Side-chain substitutions in a minibinder against an ABM domain-containing protein

The target is an ABM domain-containing protein, modelled with this sequence: MYLYVVKWNIHPDKLDAYLNWLNGVIPRTLGIPGVVEFRGYRGLLGASQIVATYEFASLLDWSAWFTHEDNQKVLSELYGVSLNAVGELWGPSPAVPAPIRPGK

The starting minibinder has this sequence: SRTREAVEALRRAVRRGDYRALARLVRGNPSRVVLAAALIDNRMKSGGLDRKKRRAAARFLLEVYPDLSDEYREAIEPVLRWALRDD

Co-folded model of the target and the binder:
């Protein structure tokens, strides 16, 4: 599985614009085929206030989603209402190919 | 942004069937090869490529294939297989 991680801070002078953008943005990105799972996180320690993660079964599925015009537009809009926005694509680790859940 | 400009350049090259431009855009960048493959796949699945154009796309993919690591080869192989299918 592949994980696309988008991290950002809300622009301090654009909170209303950010909230307006946020309203309805998830259906636009998840309406595009290929996303296996989406998660949102609030940053509690570190550089980023907001983290969104998109899981994909393959590099090709991520690439099709990433290049979709609707997704590219959403990302461009994010840059206008955020600071320090960065996206990273993470692949499976050869050393840890499947998740480990300690204890049962 | 720079990412949006790169994607649009790849899309334009795929739309025009300009595989020399596409080869230059992806040179040395295996991530761009997979992005280009996804754009080609979308065109094929939407009926935008006849048999001649599919063969041109397959030639491009075959040209870049040897330079890719196994992970990137695996990623584009479904697109290459579909482009080479018998009609």
């Amino acid at each position: 599985m592949y994980l696309y991680v988008v991290k950002w801070n809300i622009h301090p002078d654009k909170l209303d614009a950010y909230l307006n953008w946020l309203n309805g943005v998830i259906p636009r990105t998840l309406g595009i085929p290929g996303v296996v799972e989406f998660r949102g996180y609030r940053g509690l320690l570190g550089a980023s206030q907001i983290v969104a993660t998109y899981e994909f079964a393959s590099l090709l599925d991520w690439s099709a989603w990433f290049t979709h015009e609707d997704n590219q537009k959403v990302l461009s809009e994010l840059y206008g209402v955020s600071l320090n926005a960065v996206g990273e694509l993470w692949g499976p680790s050869p050393a840890v190919p499947a998740p480990i859940r300690p204890g049962k | 942004s720079r990412t949006r400009e790169a994607v649009e350049a790849l899309r334009r090259a795929v739309r025009r069937g300009d595989y020399r431009a596409l080869a230059r855009l992806v040179r040395g960048n295996p991530s761009r090869v997979v992005l280009a493959a996804a754009l080609i796949d979308n065109r094929m699945k939407s009926g935008g490529l006849d048999r001649k154009k599919r063969r041109a796309a397959a030639r491009f993919l075959l040209e870049v294939y040897p330079d890719l690591s196994d992970e990137y080869r695996e990623a584009i192989e479904p697109v290459l297989r579909w482009a080479l299918r018998d009609d």

All structures and binding outcomes described here are computed predictions, not measurements.

The first candidate, containing Val79 to Phe, is predicted to bind the target far more loosely than the starting design. Val79, in the binder's helix 5, rests against the target's Leu60. Phenylalanine only grazes that leucine, and the binder shifts position, which suggests that the ring is too bulky for the space valine fills. Val79 stays.

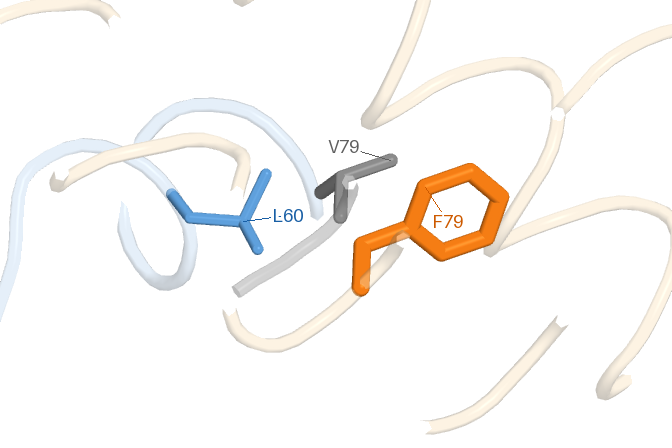
Val79 to Phe beside the target's Leu60, with the old side chain in gray, the new one in orange and the target in blue. These views use one predicted model apiece and draw its polar contacts as dashes; some don't hold up in repeat predictions, and the text doesn't count them.

Under Arg11 to Asp, in helix 1, predicted binding is far worse. Arg11 hydrogen bonds to the backbone of the target's Thr67, whereas the aspartate variant cannot be placed reliably on the target. One plausible cause is that a short, negatively charged side chain is unwelcome near the target's Glu69. The starting design remains the best so far.

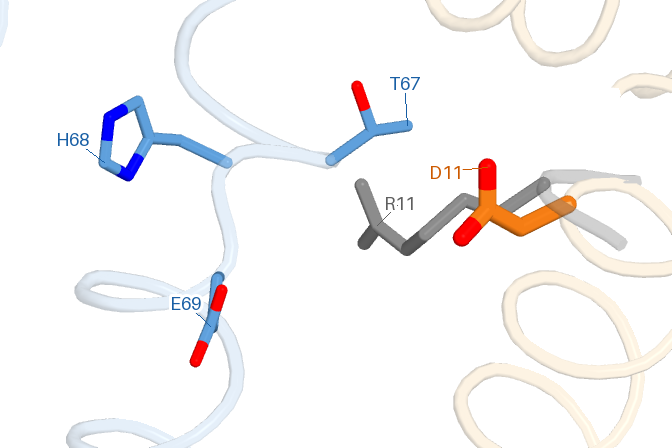
Arg11 to Asp, with the target's Thr67, His68 and Glu69.

The Asn42 to Arg variant seems, in the model, to have higher affinity than the starting design. Asn42, in helix 3, makes no lasting contact with the target. Arginine hydrogen bonds to the target's Thr67 and to the backbone of its Ala64, and lies against its His68. The longer side chain probably carries hydrogen bond donors across a gap that asparagine cannot span. This candidate becomes the best design so far.

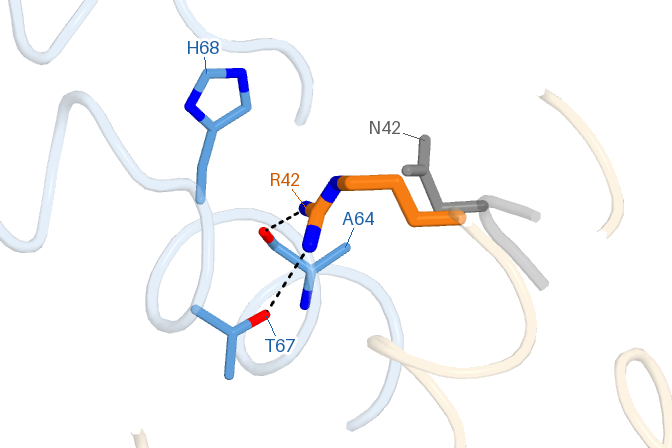
Asn42 to Arg, with the target's Ala64, Thr67 and His68.

Our calculations indicate that Ser1 to Asp, Val7 to Ser and Glu71 to Asp together strongly disfavor complex formation. Beforehand, the binder's N-terminal Ser1 touches the target's Tyr79, Val7 in helix 1 nestles against the target's Phe66, Thr67 and Gln72, and Glu71 in helix 5 hydrogen bonds to the target's Tyr2. Afterward, no dependable arrangement emerges. Losing valine's nonpolar surface or glutamate's reach could each matter, but the effects cannot be separated. None of the substitutions is kept.

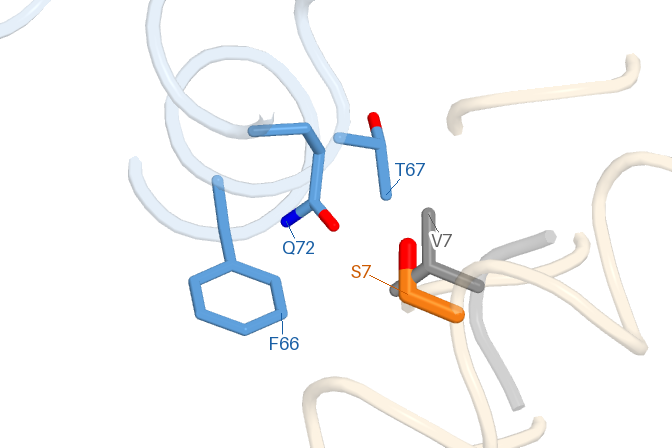
Val7 to Ser, with the target's Phe66, Thr67 and Gln72.

Following Arg42 to Met, the target is predicted to be bound far less well than by the best design so far. Methionine merely brushes the target's Ala64 and Thr67, and the binder's Arg4 and Pro78 lose touch with the target's Tyr79 and Leu60, respectively. Methionine is long but cannot donate arginine's hydrogen bonds, so reach alone appears insufficient. Arg42 stays.

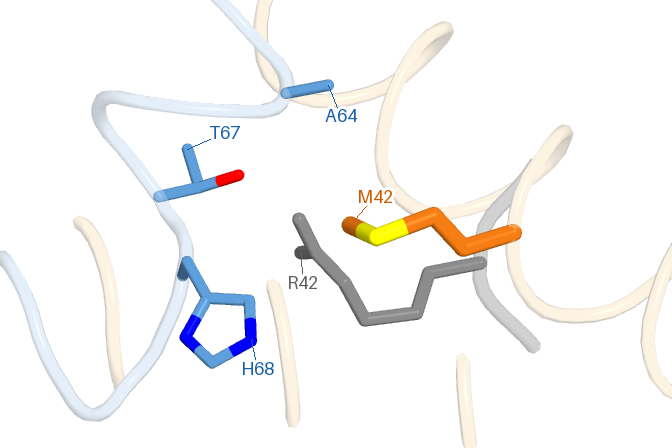
Arg42 to Met, with the target's Ala64, Thr67 and His68.

One would expect the Ala38 to Asn variant to bind far more weakly than the best design so far. Ala38, in helix 3, sits against the target's Ser63 and Ala64, and with asparagine the binder's placement becomes uncertain. Where helices approach closely, there may be room for little more than a methyl group. Ala38 is retained.

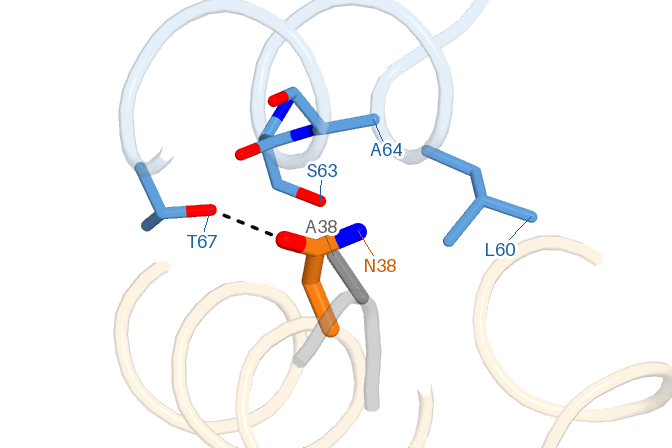
Ala38 to Asn, with the target's Leu60, Ser63, Ala64 and Thr67.

The candidate containing Arg4 to Leu, Arg42 to Glu and Pro78 to Ile is predicted to bind far more loosely. In helix 1, Leu4 keeps arginine's contacts with the target's Ser76 and Tyr79 and adds its Leu75. In helix 5, Ile78 meets the target's Leu60 as proline does. Glu42, however, has no stable partner on the target. Elsewhere, the binder's Arg11 gains a salt bridge to the target's Glu69, while the binder's Val34 loses the target's Leu60. Given the methionine result, losing Arg42 is the likeliest cause, though the other substitutions may contribute. All are discarded.

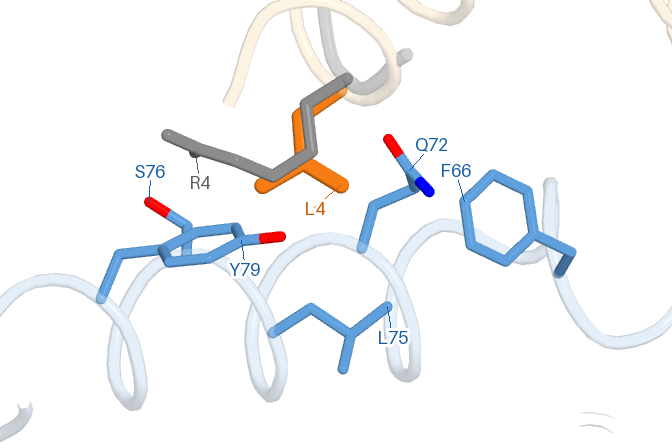
Arg4 to Leu, with target residues including Leu75, Ser76 and Tyr79.

Under Arg4 to Pro, computed binding is essentially unaffected. Proline touches the target's Ser76 and Tyr79 as arginine does and adds its Leu75, while the binder's Val34 parts from the target's Leu60. Proline is often tolerated in a helix's first turn, and a positive charge seems unnecessary here. With no clear gain, the substitution is not carried forward.

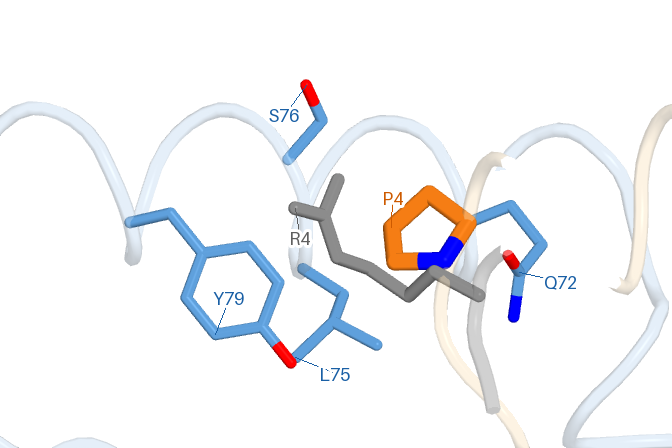
Arg4 to Pro, with the target's Gln72, Leu75, Ser76 and Tyr79.

The Leu35 to Val variant appears to have far lower predicted affinity than the best design so far. Leu35, in helix 3, lies against the target's Trp62, Ser63 and Thr67, and the valine variant yields no trustworthy complex. Valine is also nonpolar, but it is shorter and branches next to the backbone, so it may underfill this site and suit the helix less well. Leu35 stays.

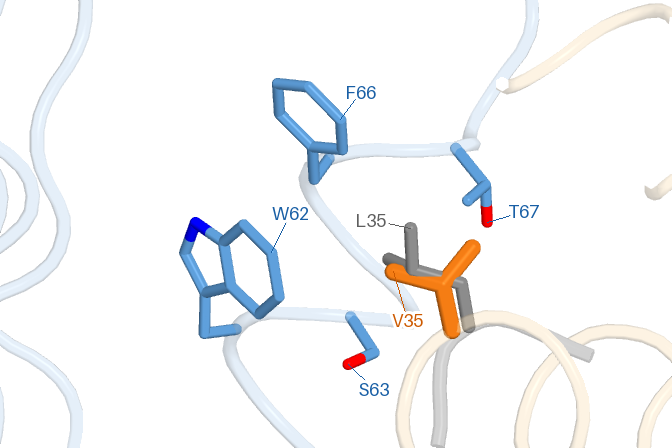
Leu35 to Val, with the target's Trp62, Ser63, Phe66 and Thr67.

Our calculations indicate that Arg4 to Glu, Lys53 to Leu and Trp82 to Arg together favor complex formation. Where Arg4 touches the target's Ser76 and Tyr79, Glu4 lies against its Leu75 and Tyr79 and hydrogen bonds to that tyrosine. Binder position 53, in helix 4, has no lasting target contact with either side chain. In helix 5, Arg82 just reaches the target's Leu60, whereas Trp82 has no consistent contact. The new hydrogen bond is an appealing explanation, but no substitution can be credited alone. All three enter the best design so far.

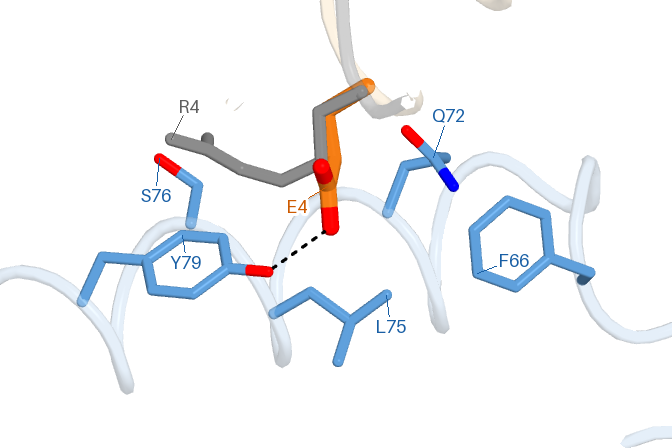
Arg4 to Glu, with target residues including Leu75, Ser76 and Tyr79.

Following Leu39 to Lys, the target is expected to be bound far less well. Leu39, in helix 3, covers the target's Thr67, and with lysine the model finds no convincing fit. Because the binder's Val7 and Leu35 surround the same threonine, lysine would probably put a charge into a largely nonpolar cluster. Leu39 is retained.

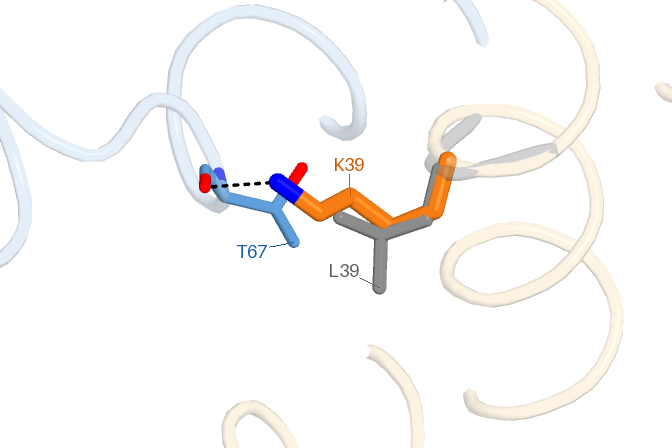
Leu39 to Lys, with the target's Thr67.

One would expect the Pro66 to Gly variant to bind about as tightly as the best design so far. This binder position, in helix 4, has no persistent contact with the target before or after, which probably explains why the added flexibility matters little. Pro66 stays.

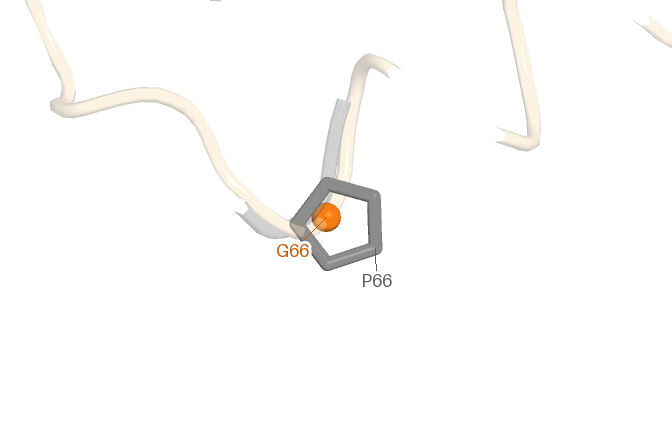
Pro66 to Gly, with no target residue near enough to be drawn.

The candidate containing Val7 to Lys, Leu39 to Ile and Ala83 to Leu is predicted to bind far more loosely. The binder's Val7 and Leu39 both meet the target's Thr67, with Val7 also against the target's Phe66 and Gln72, while Ala83 in helix 5 has no regular target contact. The variant's position on the target is unresolved. A long, charged lysine in valine's place is a reasonable suspect, but isoleucine's branching or the bulk of Leu83 could also interfere. None is kept.

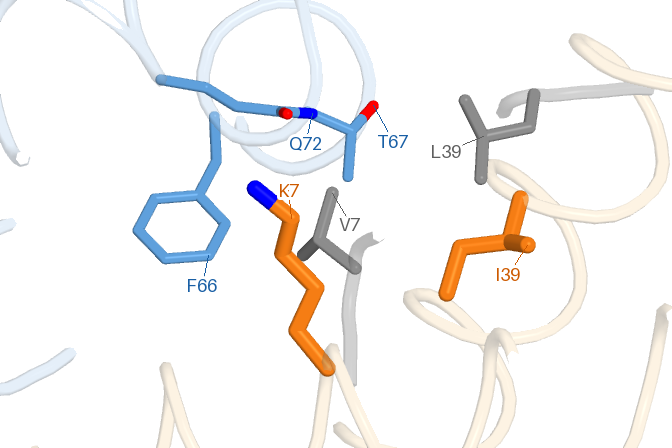
Val7 to Lys and Leu39 to Ile, with the target's Phe66, Thr67 and Gln72.

The Ser31 to Ile variant seems to have higher modelled affinity than the best design so far. Ser31, in helix 3, does not consistently reach the target, whereas isoleucine settles against the target's Trp62. A larger nonpolar side chain presumably shields more of the indole ring from water, extending the patch made by the binder's Leu35. Ile31 is carried forward.

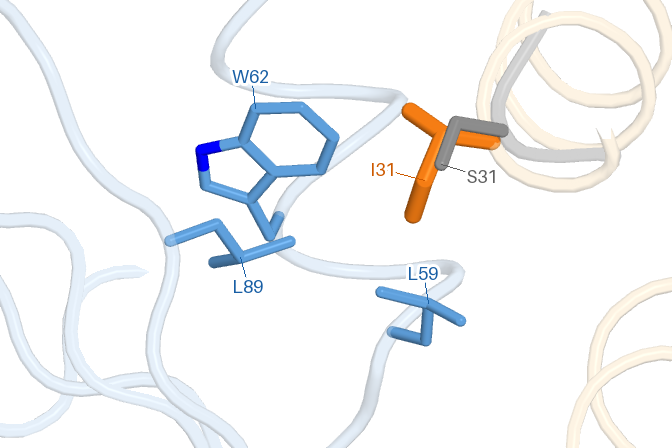
Ser31 to Ile, with the target's Leu59, Trp62 and Leu89.

Our calculations indicate that Arg82 to Leu is roughly neutral toward complex formation. Leucine gives up arginine's glancing contact with the target's Leu60, and the binder's Pro78 loses that partner too. Neither contact seems essential, so the earlier gain probably does not depend on arginine itself, although removing tryptophan may have mattered. Arg82 stays.

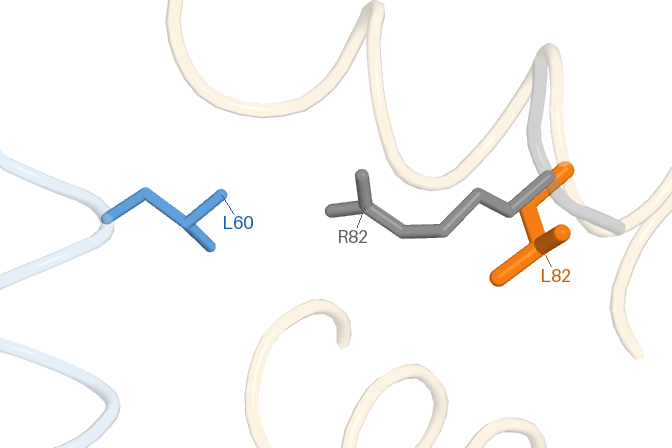
Arg82 to Leu, with the target's Leu60.

Following Arg11 to Met, the target is predicted to be bound about as well as by the best design so far. Methionine trades the hydrogen bond to the target's Thr67 backbone for contact with its Glu69. The binder's Arg42 takes up a bond to that backbone while leaving the target's His68. Arg11 thus looks replaceable, suggesting that aspartate fares badly here through its charge or shortness rather than the lost bond alone. Arg11 is retained.

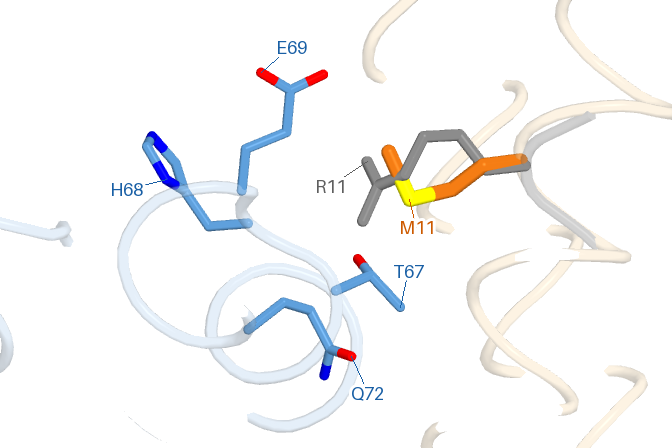
Arg11 to Met, with the target's Thr67, His68, Glu69 and Gln72.

The best design overall carries Arg4 to Glu, Ser31 to Ile, Asn42 to Arg, Lys53 to Leu and Trp82 to Arg. It is predicted to bind far better than the starting design, and its interface is modelled with confidence.

Its sequence is: SRTEEAVEALRRAVRRGDYRALARLVRGNPIRVVLAAALIDRRMKSGGLDRKLRRAAARFLLEVYPDLSDEYREAIEPVLRRALRDD

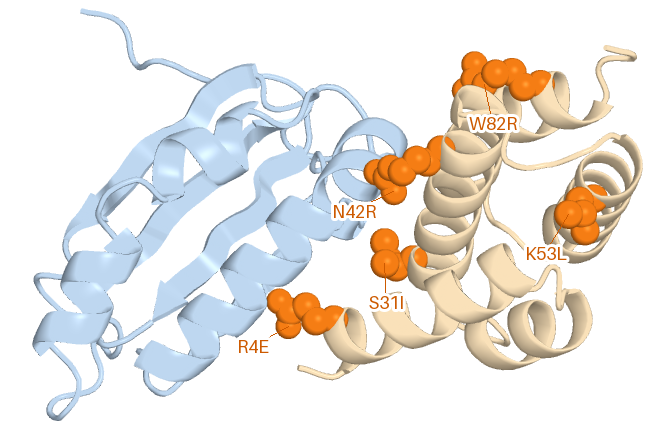
The whole final complex, with the target in pale blue, the binder in pale orange and side chains that differ from the start as orange spheres.

Against this target, the predictions favor closely fitted nonpolar side chains along the target's helix from Leu59 to Thr67. On the binder, that means Ile31 and Leu35 against the target's Trp62, a small Ala38 opposite its Ser63 and Ala64, Leu39 on its Thr67 and a compact Val79 on its Leu60. The binder's Val7 probably belongs in this group, although it is changed only alongside other residues.

Among polar contacts, the predictions most clearly favor arginine at binder position 42, donating hydrogen bonds to the target's Ala64 backbone and Thr67. The best design also pairs the binder's Glu4, Glu71 and Arg15 with the target's Tyr79, Tyr2 and Glu69, respectively, though none of these pairings is tested alone. Binder positions 4, 11, 66 and 82 tolerate some variation. The predictions disfavor aspartate at binder position 11, a shorter branched residue at 35, a larger polar one at 38, lysine at 39, loss of the hydrogen bond donors at 42 and a bulky ring at 79.